Scientist: What is the target?

Colleague: A Lin1244/Lin1753 domain-containing protein from Bacteroidales, possibly just one domain of it. The site combines helices, strands and loops, with hydrophobic patches set among charged residues.

Scientist: Here is the target sequence: MKKDAFYFPHDSNAKDDPKCVLLIDQLGCEGYGIYWILIEILREQPEYSYPIALLPSLAKRYGTTAKKFEDVIFKYCLFKIVDTSKGKYFYSNSLIDHICNQRNRLK

And here is the starting 90-residue minibinder: GPPEVEVTAEIEILKIDDYYAISANVILKDFETGKYSIEEIENVSAKEEEFEEVLKRVIKKVERAVEEIVKNYGNVRVKVEIRKHEVSSQ

The predicted pose of the binder on its target:
């Protein structure tokens, strides 16, 4: 399958990343599913970041609560915050590292 | 002998448009229990003129956090990972 939707961050992160180990241990499959939903959303953004203010709408779209999304975003150091002129956005260093490494391999 | 713990310091630098996002974590792996603990040391934004001063403060804060952990154990493996990337909104 050649579509970019299948190719998320090369997922050695999941099995080797202590942050993902703790997330799965504490929040199970649901928490891990939310993590990958967030990664997929971020990958589609022009700067790979998303407004914190839109989390309630996002959680409703996926049939869950803003609290569950916030737990995944804030409790495991999987995401970080950047202050912009338009408000607070979150991003994933793991995703950005993956994207940048992908670019380097193509050189 | 084998280390009692492994301490990984992560410092991540991201330039987004005209802002820098600088973040740092310290991750402790206890080889006796096999368990991890994770502490966020810093997550700050900086404009270009502030970048070097802010980064210097983050590095010092990480050094202090690692030193506090190291002095509590007899044999510690320390890893430092620093990454810098840039993205654009274009």
């Amino acid at each position: 399958m050649k579509k970019d939707a299948f190719y998320f961050p090369h997922d050695s992160n999941a099995k080797d990343d202590p942050k993902c180990v703790l997330l799965i241990d504490q929040l199970g499959c649901e928490g891990y599913g939310i993590y990958w939903i967030l990664i997929e959303i971020l990958r589609e953004q022009p700067e790979y970041s998303y407004p914190i203010a839109l989390l309630p709408s996002l959680a409703k779209r996926y049939g869950t609560t803003a609290k569950k999304f916030e737990d995944v975003i804030f409790k495991y150091c999987l995401f970080k915050i950047v202050d912009t002129s338009k408000g607070k956005y979150f991003y994933s260093n793991s995703l950005i590292d993956h994207i940048c490494n992908q670019r380097n391999r193509l050189k | 002998g084998p280390p009692e713990v492994e301490v990984t310091a992560e410092i991540e630098i991201l330039k987004i448009d005209d802002y820098y996002a600088i973040s740092a974590n310290v991750i402790l792996k206890d080889f006796e229990t096999g368990k991890y603990s994770i502490e966020e040391i810093e997550n700050v934004s900086a404009k270009e003129e502030e970048f070097e001063e802010v980064l210097k403060r983050v590095i010092k804060k990480v050094e202090r956090a690692v030193e506090e952990i190291v002095k509590n154990y007899g044999n510690v493996r320390v890893k430092v990972e620093i990454r810098k990337h840039e993205v654009s909104s274009q």

How do they meet?

Colleague: The binder lays its strands across the target's helical residues around L22 and I96 and its strand from K80 to D83. Every structure and outcome here is computed, with no affinity measured.

Scientist: What does Y36L/S45F do?

Colleague: Binder Y36 rests against target P18 and V21, while S45 hydrogen-bonds to the backbone of target D83. The mutant is a far poorer predicted binder than the start, with no reliable docking arrangement. Phenylalanine cannot replace serine's hydroxyl and may crowd the strand, though either mutation could be responsible.

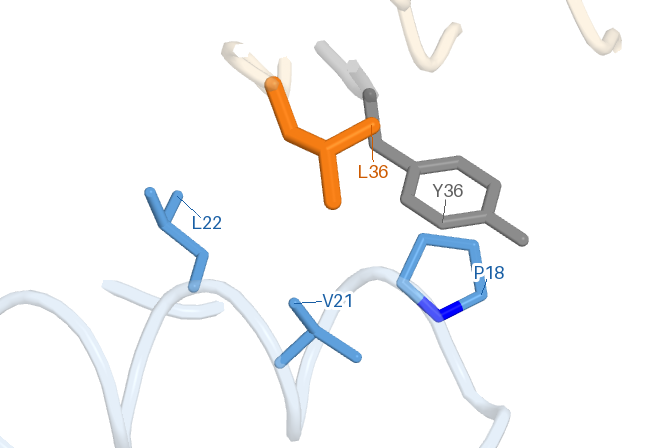
Y36L beside target P18, V21 and L22, with the old side chain gray, the new one orange and target residues blue. In every panel, a dashed line is a polar contact in that particular model; only those that persist from model to model count as bonds in the text.

Scientist: And A21V/Y36I?

Colleague: Binder A21 nestles against target V82 and Y91, and Y36 covers the P18 patch. Predicted binding is far poorer, and the binder cannot be placed confidently. Valine may overfill alanine's space, or isoleucine may cover the patch badly.

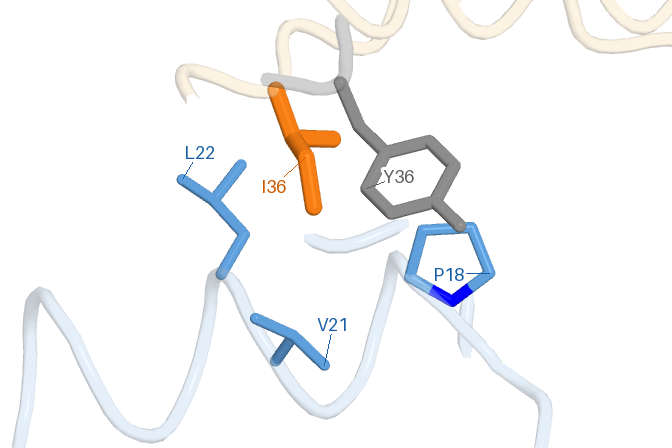
Y36I with target P18, V21 and L22.

Scientist: How about L14Y/S45Y?

Colleague: Binder L14 lies against target Y91 and I96, and S45 bonds to the target's D83 backbone. This is a much poorer predicted binder, without a trustworthy model of the complex. Either ring might be too bulky, and an aromatic at 45 is something it shares with the first mutant.

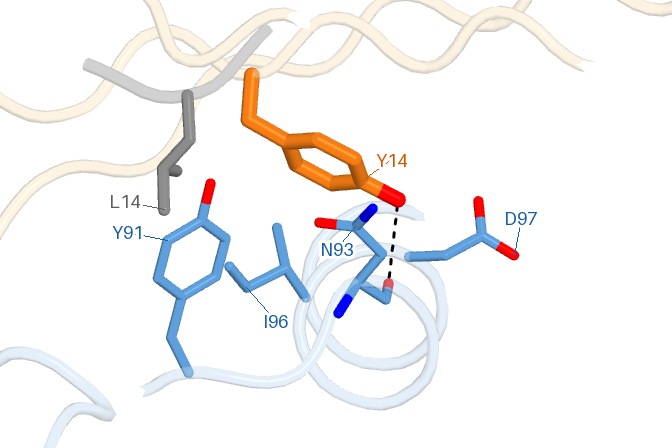
L14Y among target Y91, N93, I96 and D97.

Scientist: What happens with I16M/S23N?

Colleague: Binder I16 touches target E47, while S23 meets target K80 and hydrogen-bonds to N93. The pair makes a far poorer predicted binder. N23 keeps those contacts and adds a bond to target Y91, but M16 finds no stable partner and binder S89 loses its packing against E47. A looser hold on that loop may outweigh the added bond.

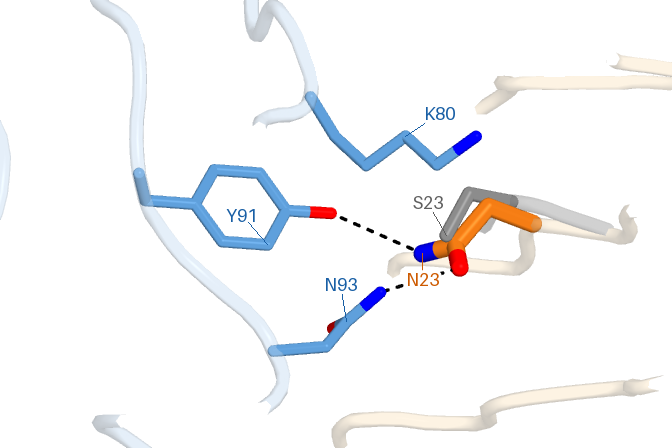
S23N with target K80, Y91 and N93.

Scientist: What about N43I/R83A?

Colleague: Binder N43 sits against target K80 and I81 and hydrogen-bonds to the I81 backbone. Binder R83 only grazes target D97. The predicted binding is much poorer, with no dependable placement. Isoleucine's side chain cannot hydrogen-bond, a plausible cause, though the lost positive charge could matter too.

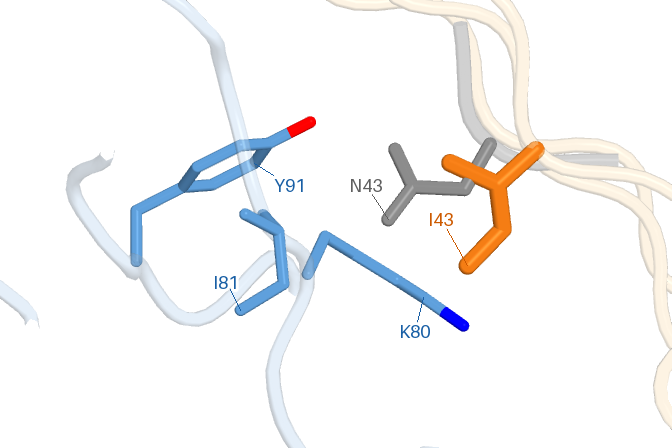
N43I near target K80, I81 and Y91.

Scientist: And N43Q/V87L?

Colleague: Binder N43 holds the target's I81 backbone, and V87 touches target Y48. The result is a poorer predicted binder. Q43 keeps the bond and L87 also reaches target I96, but binder D17 and S89 lose contacts with target E47. The longer side chains may shift how the binder sits.

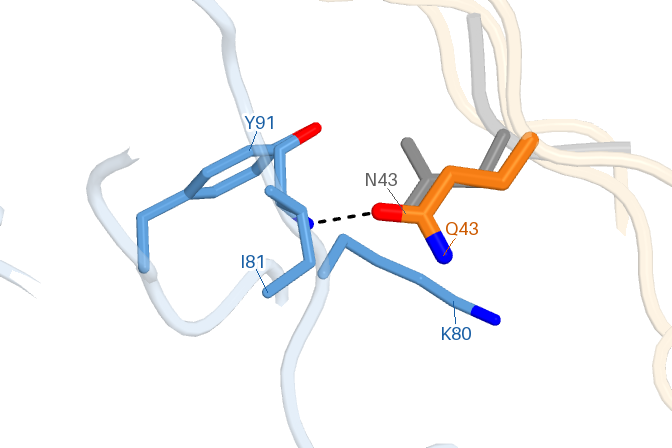
N43Q beside target K80, I81 and Y91.

Scientist: How does E10Q/Y36L compare?

Colleague: Binder E10 forms a salt bridge with target K19, and Y36 leans on target P18 and V21. Predicted binding is about the same, so the start remains the current lead. Q10 only brushes K19, while L36 preserves the hydrophobic contacts. The bridge seems dispensable, and the tolerance of leucine points to S45F as the first mutant's likely problem.

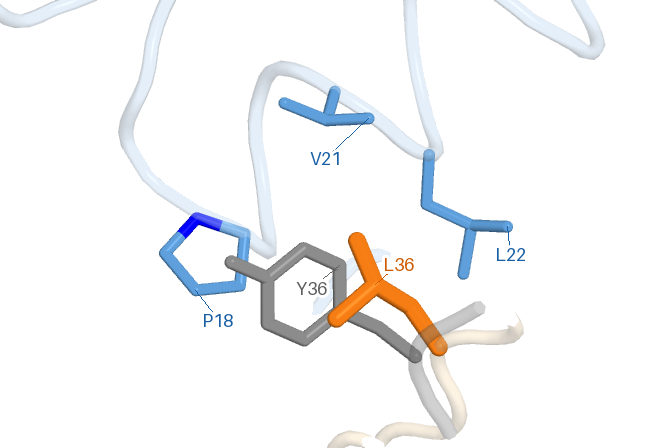
Y36L against target P18, V21 and L22.

Scientist: What does I38V/R83K give?

Colleague: Binder I38 contacts target P18, K19, L22 and C77, and R83 hardly reaches target D97. This one is a better predicted binder and becomes the current lead, carrying both mutations forward. V38 trades P18 for target Y76, and K83 forms a salt bridge with D97. Binder Y19 also gains target V82, and I27 gains K19. Closer seating or the charge pair could explain the gain.

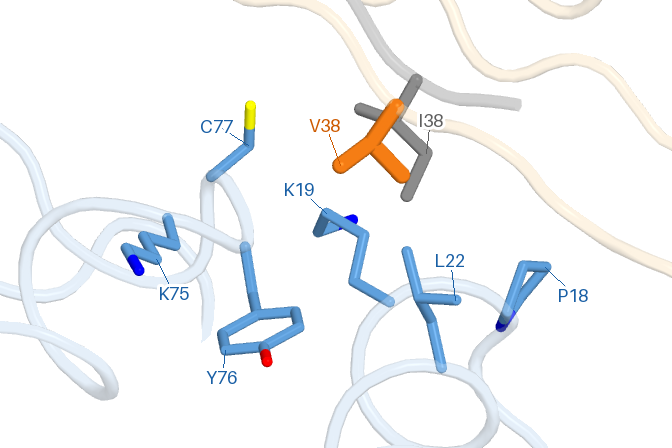
I38V with target P18, K19, L22, K75, Y76 and C77.

Scientist: And D17Y/N43L on that background?

Colleague: Binder D17 sits near the like charge of target E47, and N43 touches target K80 and bonds to the I81 backbone. It is a far poorer predicted binder than the current lead, and its position on the target is uncertain. Any relief from repulsion may be outweighed by another nonpolar residue at 43, although the tyrosine could also contribute.

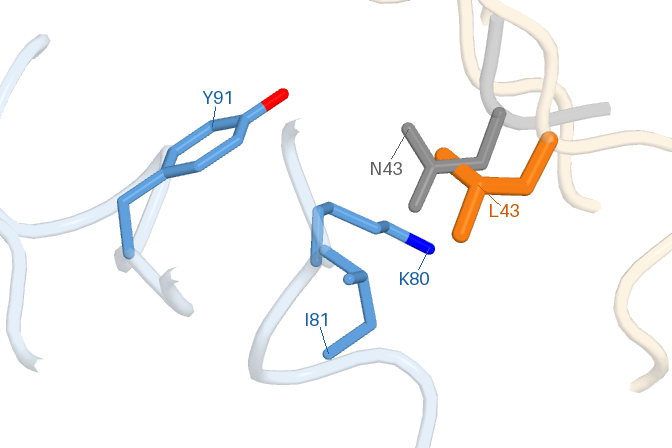
N43L near target K80, I81 and Y91.

Scientist: What about V38L/S45T?

Colleague: Binder V38 meets target K19, L22, Y76 and C77, while S45 now just skims target V82. The mutant is a better predicted binder, and both mutations enter the current lead. L38 keeps those contacts except C77, and T45 lies against target D83 and restores the backbone bond. Binder I16 regains target E47, I27 leaves K19, and Y19 moves from V82 to T84 and the S85 backbone. Threonine offers a hydroxyl and favors strands, which may steady this edge, but leucine's share is not separable.

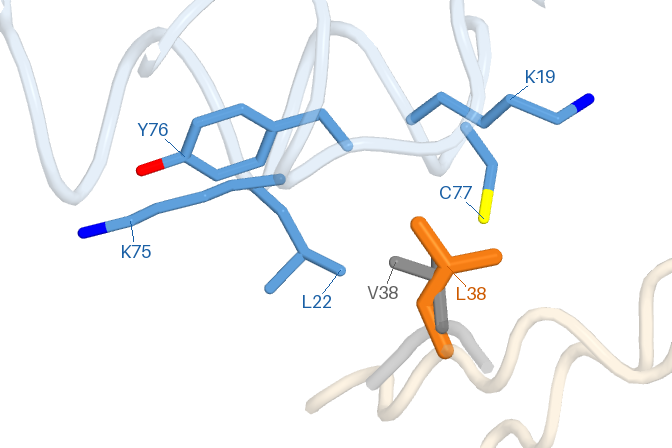
V38L among target K19, L22, K75, Y76 and C77.

Scientist: How does L38I/N43Q fare?

Colleague: Binder L38 lies against target K19, L22 and Y76, and N43 bonds to the target's I81 backbone. Compared with the current lead, it is a poorer predicted binder. I38 swaps Y76 for P18 and C77, while Q43 retains the bond. Losing Y76 may matter, but both N43Q mutants also fall behind, suggesting glutamine is too long.

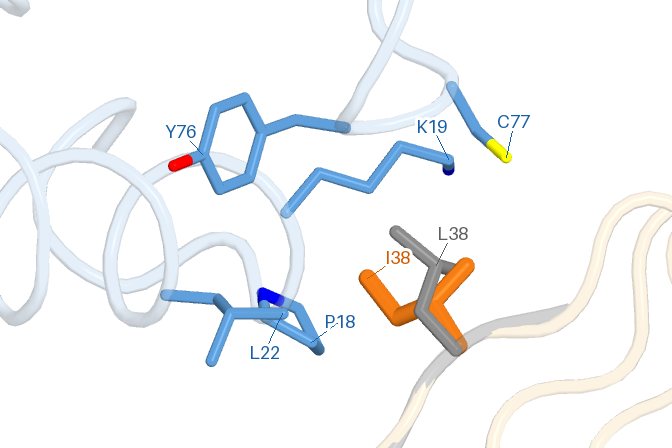
L38I with target P18, K19, L22, Y76 and C77.

Scientist: And K83F/S88D?

Colleague: Binder K83 pairs with target D97, and S88 lightly touches target P46 and E47. Predicted binding is essentially unchanged, and the current lead stays. Neither new residue keeps a lasting contact, and binder S23 and S89 lose their bonds to target N93 and E47. The contacts don't explain this tolerance, but it suggests I38V mattered more than R83K earlier.

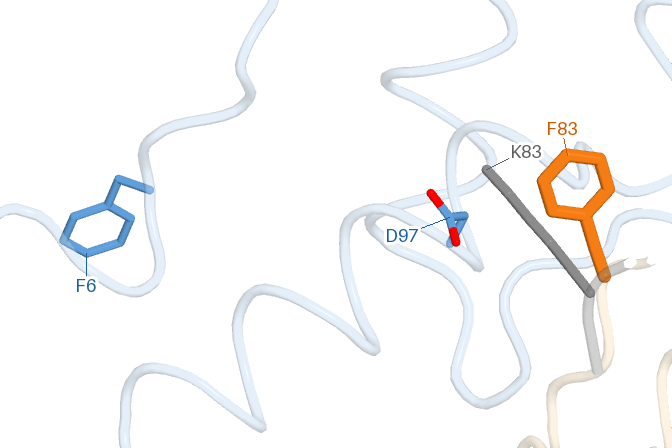
K83F with target F6 and D97.

Scientist: What happens with L14I/I16R?

Colleague: Binder L14 touches target Y91 and I96, and I16 touches target E47. It is a comparable predicted binder and is not carried forward. I14 keeps only I96, while R16 hydrogen-bonds to the E47 backbone. Binder Y19 shifts back to target V82, which A21 leaves. The gains and losses may balance.

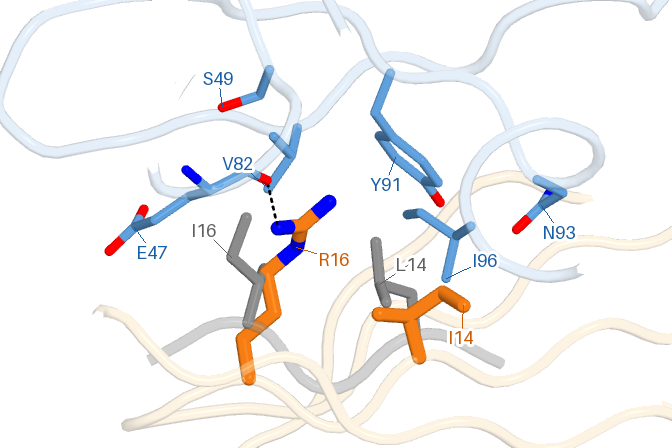
L14I and I16R with target E47, S49, V82, Y91, N93 and I96.

Scientist: How about E12D/T45E?

Colleague: Binder E12 hydrogen-bonds to target N93, and T45 to the backbone of target D83. That gives a much poorer predicted binder. D12 touches N93 without the bond. E45 keeps its bond but brings a negative charge beside D83, and contacts with target E47 and T84 disappear. Repulsion is a plausible cause, though the shortened residue 12 could contribute.

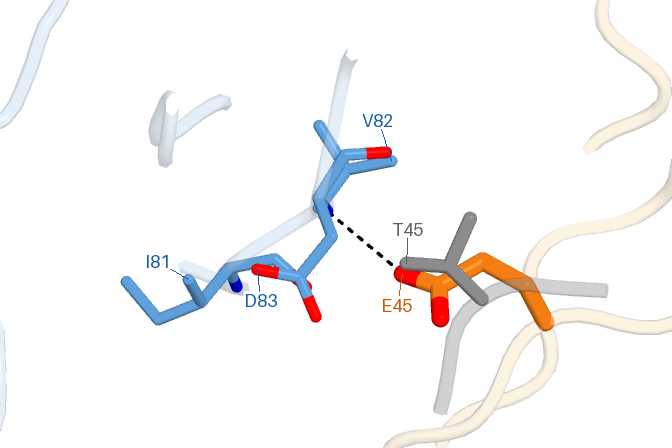
E45, from T45E, beside target I81, V82 and D83.

Scientist: And N25Q/N43D?

Colleague: Binder N25 touches target C77 and hydrogen-bonds to K80, while N43 holds the target's I81 backbone. The mutant is neither a better nor a poorer predicted binder, so the current lead stands. Both new residues preserve those contacts, with some reshuffling elsewhere. Aspartate matches asparagine's length and lies near positive K80, which may explain its tolerance.

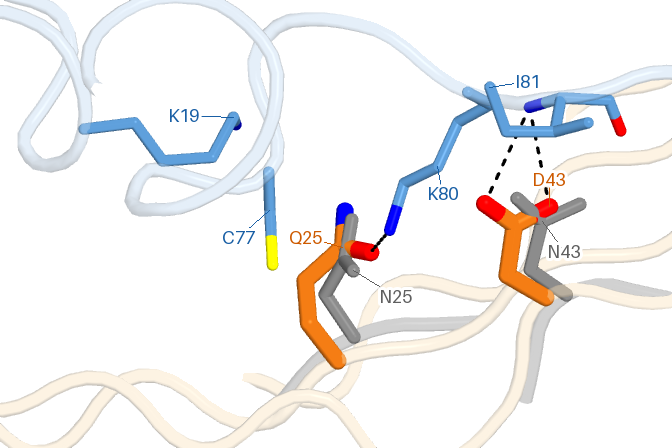
N25Q and N43D with target K19, C77, K80 and I81.

Scientist: What does E12D/S89A do?

Colleague: Binder E12 bonds to target N93, while S89 touches target E47 and bonds to it through its own backbone. Predicted binding stays about level, and neither mutation is kept. D12 again loses its bond, and A89 retains the backbone bond, which needs no particular side chain. Since E12D is tolerated here, T45E probably caused the earlier drop.

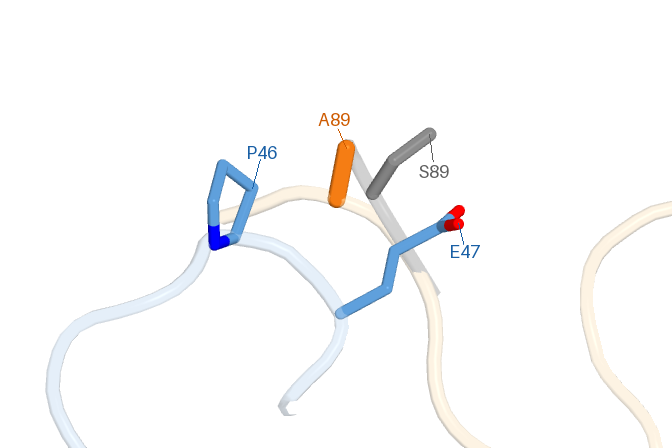
S89A next to target P46 and E47.

Scientist: Which design is best overall?

Colleague: The current lead, with I38L/S45T/R83K relative to the start. It is a far better predicted binder than the start, with a confidently modelled interface. Its sequence is: GPPEVEVTAEIEILKIDDYYAISANVILKDFETGKYSLEEIENVTAKEEEFEEVLKRVIKKVERAVEEIVKNYGNVRVKVEIKKHEVSSQ

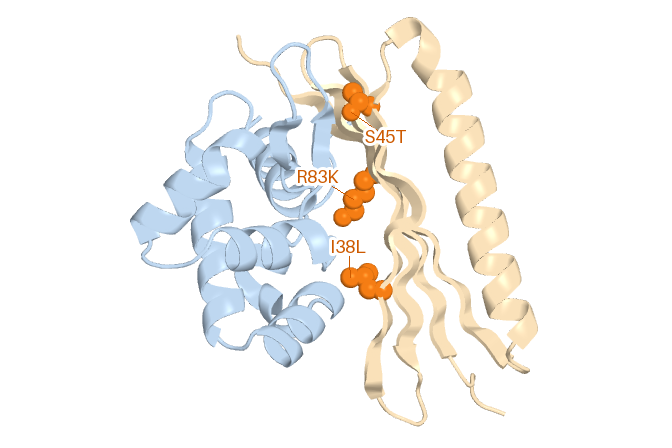
The final complex, with the target pale blue, the binder pale orange and side chains that differ from the start as orange spheres.

Scientist: So what does this target want from a binder?

Colleague: The predictions favor short polar side chains along the target's I81 to D83 backbone: asparagine or aspartate at binder 43, and threonine at 45. They favor leucine at binder 38, with valine also serving, reaching target L22 and Y76, and tyrosine or leucine at 36 over target P18 and V21.

In the best model, binder L14 and A21 cover target Y91, while H85 and V87 meet target I96, though their individual importance is not established. The salt bridges from binder 10 and 83 appear optional.

The predictions argue against aromatics or glutamate at binder 45, and against nonpolar residues or the longer glutamine at 43. Because the mutations come in pairs, these preferences are inferences, strongest where several mutants agree.